# An antibody Fv against the helix and strand face of an ACT domain protein

The target is an ACT domain-containing protein from Sphingobacteriales bacterium 44-61, and the sequence used here may be just one domain of it. The site of interest spans a helix, the loop leading into it, and nearby strands. The binder is an antibody Fv of 226 residues.

Target sequence: MKDLTAEVIKKSCAFVLQISDPGDTLRRLAMFFQDRHIIIDNLSMHRFRSGEAMLIIHCQVEKDRVGRTVQLLEELGGIIELEMLK

Starting Fv: VH: EVQLLESGGGLVQPGGSLRLSCAASGFTFSDYNMAWVRQAPGKGLEWVSLLDKDGGETYYADSVKGRFTISRDNSKNTLFLQMNRLRVEDTAVYFCVREEDESFRVFDLWGRGTLVTVSS VL: DIQMTQSPSTLSASVGDRVTMTCRASQTIFKRLAWYQQKPGKAPKLLIYQAKDLASGIPSRFSGSGSGTEFTLTISSLQPDDVATYYCQQSKRGWTFGLGTKVEIK

Backbone model:
Amino acid sequence: MKDLTAEVIKKSCAFVLQISDPGDTLRRLAMFFQDRHIIIDNLSMHRFRSGEAMLIIHCQVEKDRVGRTVQLLEELGGIIELEMLK
Amino acid sequence: EVQLLESGGGLVQPGGSLRLSCAASGFTFSDYNMAWVRQAPGKGLEWVSLLDKDGGETYYADSVKGRFTISRDNSKNTLFLQMNRLRVEDTAVYFCVREEDESFRVFDLWGRGTLVTVSS
Amino acid sequence: DIQMTQSPSTLSASVGDRVTMTCRASQTIFKRLAWYQQKPGKAPKLLIYQAKDLASGIPSRFSGSGSGTEFTLTISSLQPDDVATYYCQQSKRGWTFGLGTKVEIK
Repeated sequence: MKDLTAEVIKKSCAFVLQISDPGDTLRRLAMFFQDRHIIIDNLSMHRFRSGEAMLIIHCQVEKDRVGRTVQLLEELGGIIELEMLK
Repeated sequence: EVQLLESGGGLVQPGGSLRLSCAASGFTFSDYNMAWVRQAPGKGLEWVSLLDKDGGETYYADSVKGRFTISRDNSKNTLFLQMNRLRVEDTAVYFCVREEDESFRVFDLWGRGTLVTVSS
Repeated sequence: DIQMTQSPSTLSASVGDRVTMTCRASQTIFKRLAWYQQKPGKAPKLLIYQAKDLASGIPSRFSGSGSGTEFTLTISSLQPDDVATYYCQQSKRGWTFGLGTKVEIK
């Protein structure tokens, strides 16, 4: 049985998103991160006159789960654009 | 030096079998997903198969599903492609490729390729 | 299935010209798009990932742009060393390559 107290390696991630319906989309994003136990270190949002918004989210994601996390974010409703910064 | 070197190509008759090998060096092989991409003479690139680093998930193009088997031996830093019931349409240069480890799902290291010719 | 359409299939230009080629996906792939360069008789080489990010060691005359369904690879000043076929590849759902754009010098 593996040691359940072993420290999980995390990677600092920065996501830049363009979203529609910012209220609903922000709620879905919050639930998304909470459900995966991903702590948001910083979130910045700028709402445009169009009703769309740009978000920048800094967080820590388990190294082995980064790829799956990006794929699942791409499936979330209200995401227009998604980029992961290096 | 970081490299991938394919071997095992050759001439085979339709219905035959062939096993390709790919020797990896210069990087920690077990940390990377690995794949095969092929290119028929004078044609474009076609992804064939991908194998996760943990040996868990395998993926195949519809054109080869049920006939080809991808596998790896991490202790020997080697990727394999077992090709059964070969068809003339399988004639191609087969490239061993490494998928980068930053989750962009792109192939950042390519071997030189090995030619497989399926002909009567 | 996501289909990738590249245009033009062949492009002839002079040394020093600005060269632009396009790749279109049949459905949105966000920025899950890579570009590869393949010189005759050689293996492909990764040029660009995430639509616009240069791979290590790639000259800055190469640039990529686009998101969603339309993507562009640009060579700001064509060099003889850039004679090759260029492939785009989506990675949102599987791994699908375009048919390539062959770049030649007049």

On the target, the loop K63 to R65 leads into a helix presenting V66, G67, R68, V70, Q71, E74 and E75. Beyond I79 comes a strand from I80 to M84, then the terminal K86, while another strand supplies K11. Target residues carry no prefix, and binder residues take H: for the heavy chain or L: for the light, numbered sequentially along each chain.

Everything said here about binding comes from computed structures, and neither the contacts nor the outcomes are measured. Each trial makes one or two replacements in the parent, meaning the best design so far, and is judged against it. The first parent is the starting Fv, which cannot be placed on the target with confidence.

## CDR-H3 and the light-chain loops

Trial 1 makes H:S103L/H:R105F and is predicted to diminish binding. A small polar side chain and a charged one in CDR-H3 both become hydrophobic. Neither parent nor variant has a dependable placement, so there are no contacts to explain the loss, and the pair is dropped.

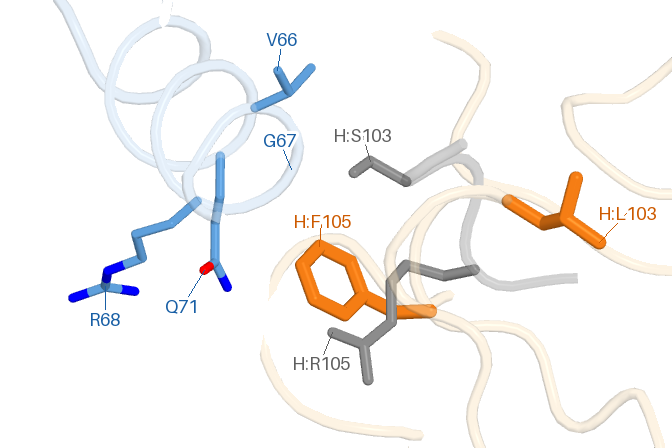
H:S103L and H:R105F near target V66, G67, R68 and Q71, with old side chains in gray, new ones in orange and target residues in blue. Here and below, any dashes link polar atoms that lie close in one sampled model; the text follows the consensus of the predictions, so the two can differ.

In trial 2, H:S103Y/L:F30Y is also predicted to diminish binding. It puts a large aromatic ring in CDR-H3 and adds a hydroxyl to a ring in CDR-L1. The binding mode remains uncertain and the two effects cannot be separated, so the starting Fv stays the parent.

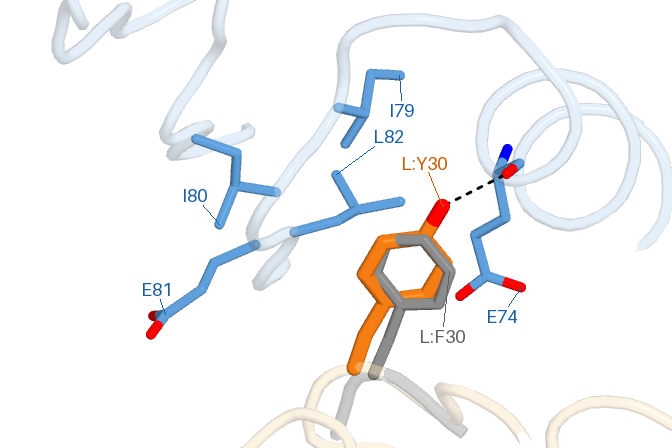
L:F30Y with target E74 and I79 to L82.

Trial 3, L:K92R, is predicted to leave binding about unchanged. This CDR-L3 position keeps its positive charge while trading an amine for a broader guanidinium group. No target partner can be reliably assigned to either side chain, and the replacement is not kept.

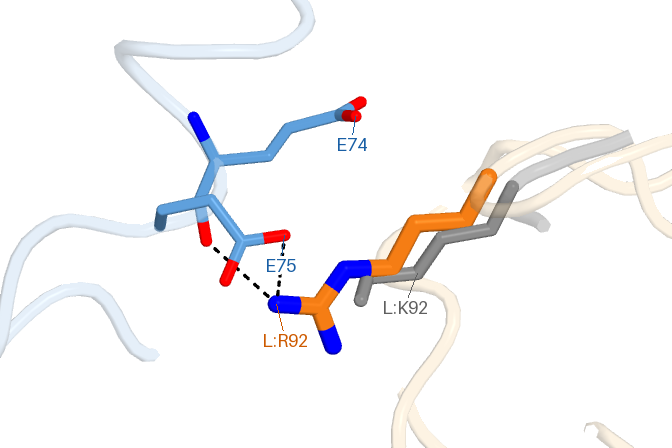
L:K92R with target E74 and E75.

## The start of the target helix

Trial 4 combines H:D101E/L:S91T and is predicted to boost binding. The Fv now has a placement firm enough to read. In CDR-H3, H:E101 lies against D64 and R65, forms a main-chain hydrogen bond with the backbone of G67, and makes further hydrogen bonds to the backbone of G67 and R68. In CDR-L3, the backbone of L:T91 hydrogen bonds to Q71.

The first turn of a helix has unpaired amide groups that welcome a carboxylate, and the extra methylene of glutamate may let it reach them. The branched threonine might also steady its own loop. Since the replacements arrive together, neither can take the credit alone, and both pass into the new parent.

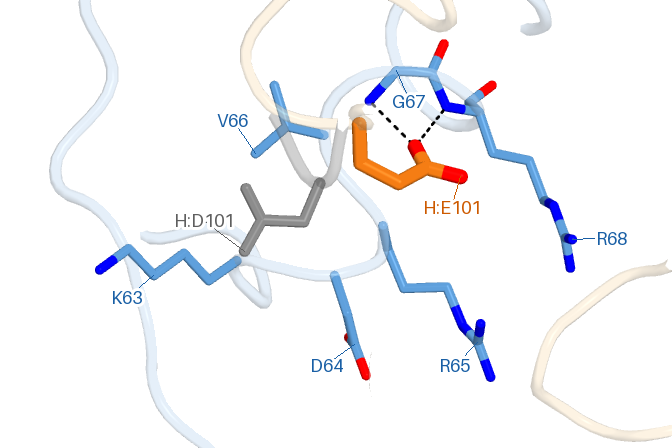
H:D101E with target residues K63 to R68.

With H:D52E/H:E101V, trial 5 is predicted to diminish binding sharply. The parent's H:D52, in CDR-H2, has no lasting contact with the target, whereas H:E101 engages the start of the helix. Valine is shorter and its side chain cannot accept hydrogen bonds, which could be why the variant has no reliable placement. The pair is rejected.

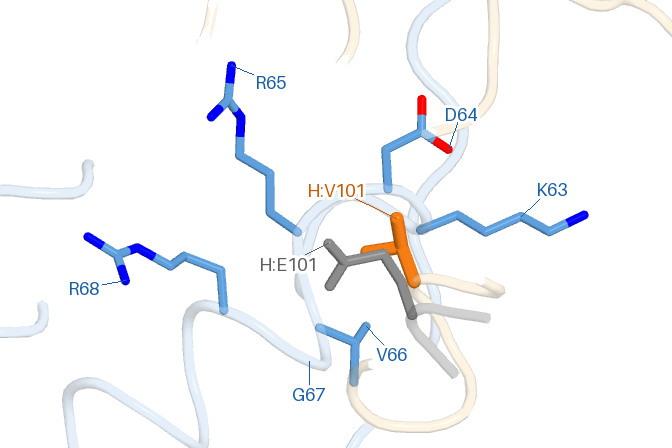
H:E101V beside the target segment from K63 to R68.

Trial 6 takes H:D52E alone and is predicted to diminish binding, though less severely than the pair. The placement again becomes uncertain, which direct contacts do not explain. Perhaps the longer side chain disturbs neighbouring binder loops. The gap between these two trials suggests that valine at H:101 carries its own cost, and the parent keeps both H:D52 and H:E101.

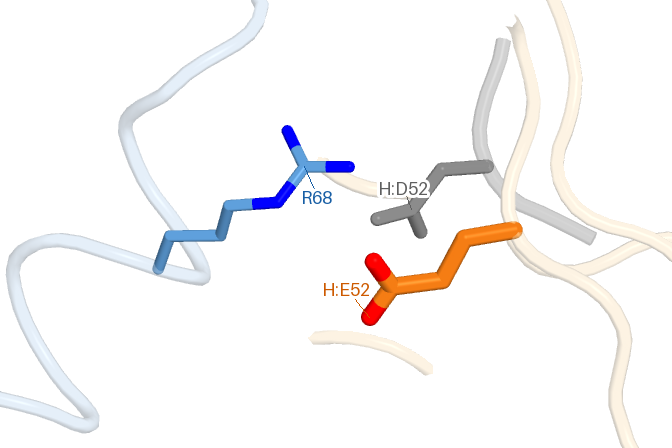
H:D52E with target R68.

## Aromatic and charged contacts across the helix and strands

Trial 7 introduces H:E102K/H:F104E, which is predicted to diminish binding greatly. In the parent, H:E102 rests against K11 and K63 and forms salt bridges with both, while H:F104 covers V70 and M84. The variant cannot be positioned with confidence. A lysine would face two like charges and a glutamate would sit on a nonpolar patch, so either could be responsible. Neither is retained.

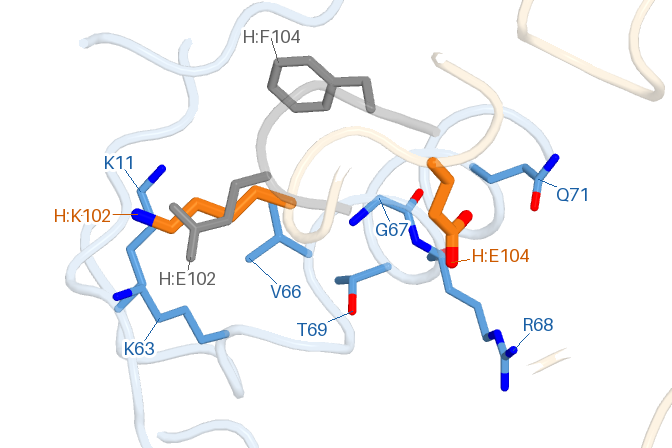
H:E102K and H:F104E overlaid on the parent's pose, with target K11, K63, V66 to T69 and Q71.

The single replacement of trial 8, H:R105L, is predicted to diminish binding. H:R105 touches G67 and hydrogen bonds to Q71, but sits close to the like charge of R68. Leucine removes that repulsion and packs against all three residues, at the price of the hydrogen bond.

The effects also spread. Salt bridges appear from H:E99 to R68 and from L:K31 to E83, and L:W95 meets R68. Meanwhile L:R32 loses its packing with V70, L:Q50 its hydrogen bond to the M84 backbone, and L:K52 its salt bridge to E83. Relieving one awkward charge pair seems to cost more across the interface than it gains, and the arginine stays.

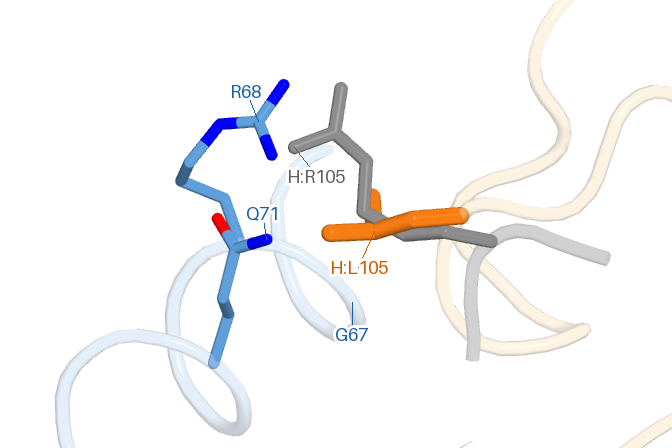
H:R105L with target G67, R68 and Q71.

In trial 9, H:F104Y/L:F30Y is predicted to diminish binding by a wide margin. Both phenylalanines are packing residues in the parent: H:F104 against V70 and M84, and L:F30 against E74, I79, I80 and E81. Each gains only a hydroxyl, yet the binding mode is no longer well defined. One or both sites may lack the room or the polar partner for that group. The parent keeps both phenylalanines.

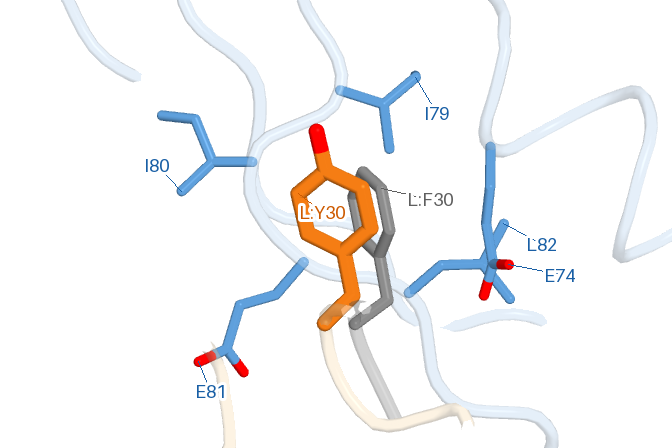
L:F30Y overlaid on the parent's pose, with target E74 and I79 to L82.

## The acidic end of the helix and the target's tail

Trial 10 makes H:T58A/L:K92R and is predicted to boost binding. Position H:58, in CDR-H2, has no persistent target contact before or after. L:K92 has a salt bridge to E75 and a hydrogen bond from its backbone to Q71. Arginine keeps the salt bridge and hydrogen bonds instead to the backbone of E74, while its neighbour L:R93 gains a salt bridge to E75.

Two arginines are a plausible match for this acidic end of the helix. Still, L:K92R alone makes no clear difference in trial 3, so either it needs the better-defined interface or H:T58A contributes indirectly. Both are carried forward in the new parent.

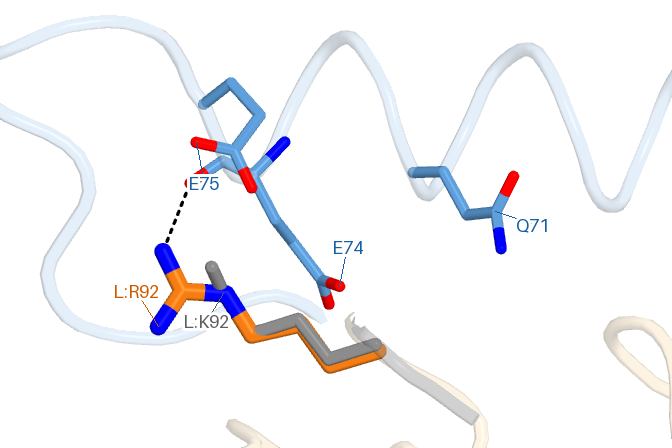
L:K92R with target Q71, E74 and E75.

Trial 11, H:R105G/L:D53Y, is predicted to diminish binding strongly. Glycine removes the side chain that lies by G67 and Q71 and may loosen CDR-H3. In CDR-L2, tyrosine replaces a small acidic residue that rests against the basic K86. With no trustworthy placement for the variant, the loss cannot be apportioned, and the pair is discarded.

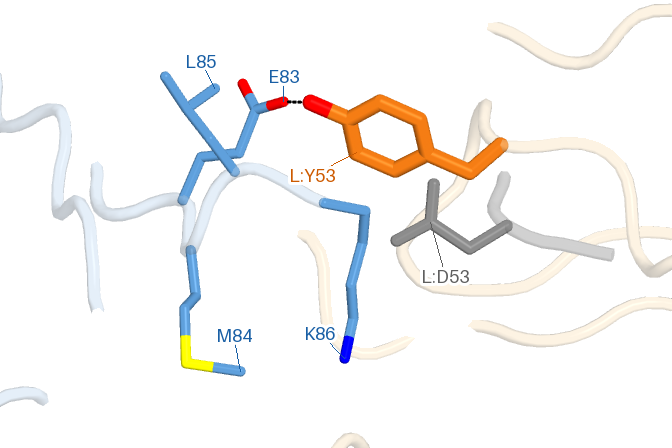
L:D53Y with target residues E83 to K86.

## The CDR3 loops and CDR-L1

For trial 12, L:W95Y is predicted to diminish binding steeply. This CDR-L3 tryptophan has no steady contact with the target in the parent, yet tyrosine leaves the complex poorly defined. Residues at this end of CDR-L3 often pack between the two variable domains, so the larger ring may support the binding loops. The tryptophan stays.

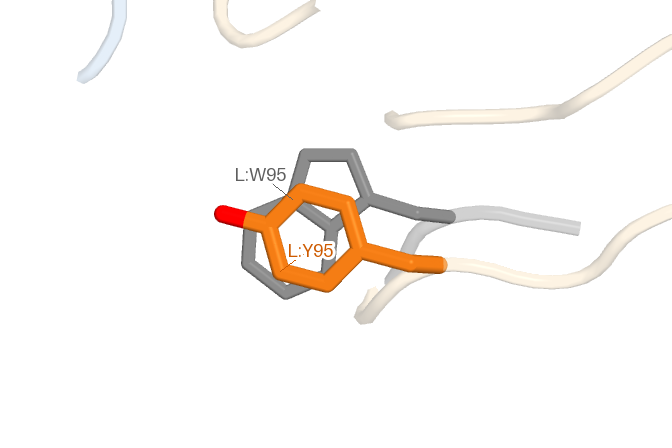
L:W95Y, with no target residue near enough to be drawn.

Trial 13 applies H:R105L to the current parent and is predicted to diminish binding severely. Where arginine contacts G67 and Q71, the leucine variant now offers no reliable pose to inspect. The direction matches trial 8, but the penalty is larger with H:T58A/L:K92R present, suggesting that the cost of a replacement depends on its background. Leucine is again rejected.

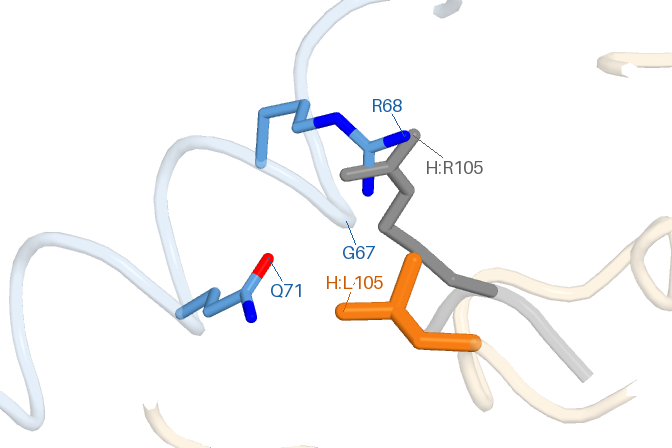
H:R105L beside G67, R68 and Q71 of the target helix.

In trial 14, H:R105K/L:F30K is predicted to diminish binding greatly. H:K105 keeps the charge but only grazes Q71, without the arginine's hydrogen bond or its contact with G67. L:K30 touches E74 and hydrogen bonds to its backbone, but gives up the ring's packing against I79, I80 and E81.

H:E101 changes partners too, gaining a salt bridge to K63 while losing its contact with D64 and its hydrogen bonds to G67. Lysine seems a poor stand-in for the flat groups at these two positions, although their shares of the loss are unknown. The parent is unchanged.

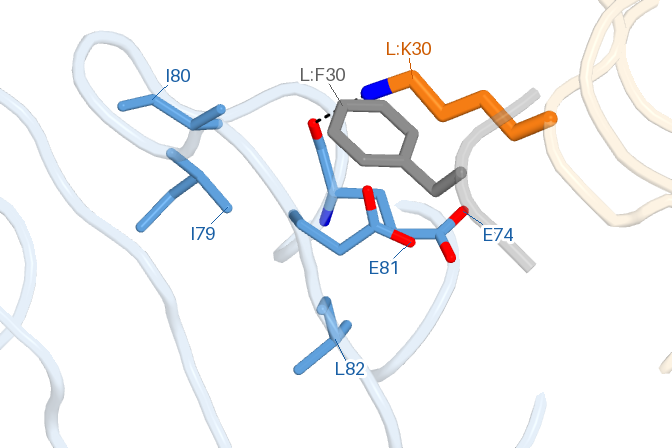
L:F30K with target E74 and I79 to L82.

Trial 15 shortens a CDR-H3 side chain with H:E100D and is predicted to boost binding. Neither residue makes a consistent target contact, so the contacts do not account for the gain. Aspartate keeps the charge with one methylene fewer and may help shape the loop that presents H:E101 and H:E102. This variant becomes the parent.

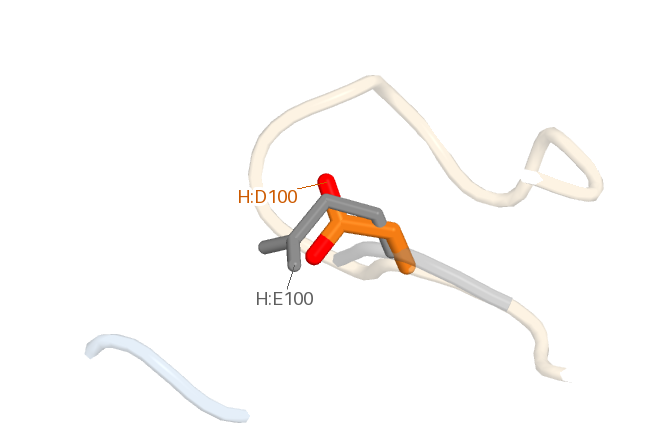
H:E100D, with no target residue within drawing range.

With H:S103L/H:R105L, trial 16 is predicted to diminish binding sharply. Position H:103 makes no steady target contact as serine or leucine. As in trial 8, H:L105 lies against G67, R68 and Q71 without the hydrogen bond, and H:E99 gains a salt bridge to R68.

Elsewhere, H:E102 loses its packing and salt bridge with K11, and L:F30 loses I79. Like charges also draw together, H:D31 with D64 and H:K53 with R65. This looks like a shift into a poorer electrostatic fit, and the pair is not kept.

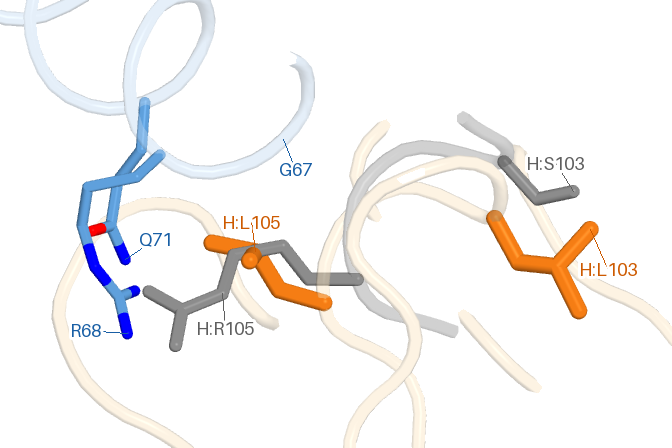
H:S103L and H:R105L with target G67, R68 and Q71.

Trial 17 makes L:W95Y in the parent carrying H:D100, and it too is predicted to diminish binding by a large amount. Neither ring holds a contact with the target, but the hydrogen bond from the L:T91 backbone to Q71 disappears. That fits a supporting role for tryptophan in CDR-L3, though one bond may not explain so large a loss. The replacement is dropped.

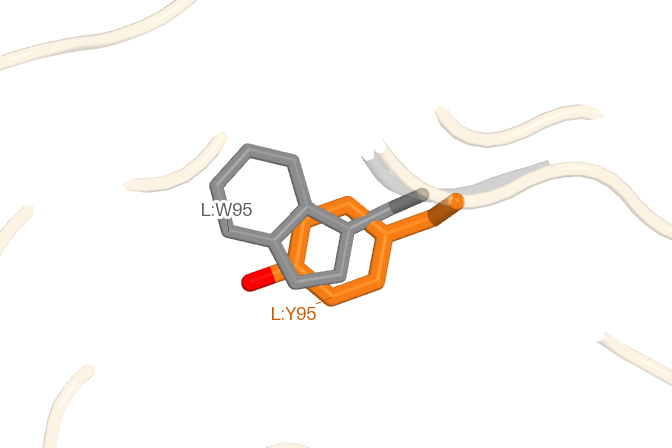
L:W95Y in CDR-L3, with no target residue close enough to show.

## The interface as a whole

The best design is the one from trial 15, carrying H:T58A/H:E100D/H:D101E/L:S91T/L:K92R. Together these replacements are predicted to boost binding greatly over the start, although the modelled interface is only moderately confident.

Final Fv: VH: EVQLLESGGGLVQPGGSLRLSCAASGFTFSDYNMAWVRQAPGKGLEWVSLLDKDGGEAYYADSVKGRFTISRDNSKNTLFLQMNRLRVEDTAVYFCVREDEESFRVFDLWGRGTLVTVSS VL: DIQMTQSPSTLSASVGDRVTMTCRASQTIFKRLAWYQQKPGKAPKLLIYQAKDLASGIPSRFSGSGSGTEFTLTISSLQPDDVATYYCQQTRRGWTFGLGTKVEIK

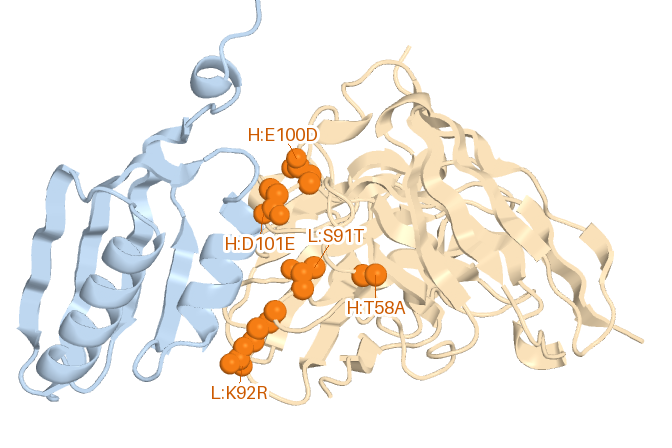
The final complex, with the target in pale blue, the binder in pale orange and the side chains that differ from the start as orange spheres.

On the heavy chain, the predictions favor glutamate at H:101 against the backbone at the start of the helix, an acid at H:102 by K11 and K63, and phenylalanine at H:104 over V66, V70 and M84. Arginine is preferred at H:105, where it hydrogen bonds to Q71 despite the nearby R68. Every variant that replaces it fares worse, though only leucine is tested alone. H:K53 adds a salt bridge to D64.

On the light chain, they favor phenylalanine at L:30 against E74 and I79 to E81, with basic side chains facing the target's acids: L:R92 and L:R93 at E75, L:R32 at E74, and L:K31 and L:K52 at E83. Hydrogen bonds involving backbone join L:T91 to Q71, L:R32 to L82, L:Q50 to M84 and L:L54 to K86. Many of these positions are never varied, so their roles rest on the modelled contacts alone.

Away from direct contact, the predictions prefer aspartate to glutamate at H:52 and H:100, and tryptophan to tyrosine at L:95. With the caution that the evidence comes from paired replacements, they argue against valine at H:101, charge reversal at H:102, bulk at H:103, and hydroxyls or charges in place of the two packing phenylalanines. Overall, they favor a binder that caps the helix, covers the nonpolar patches with plain aromatic rings and meets the acidic surface with positive charge.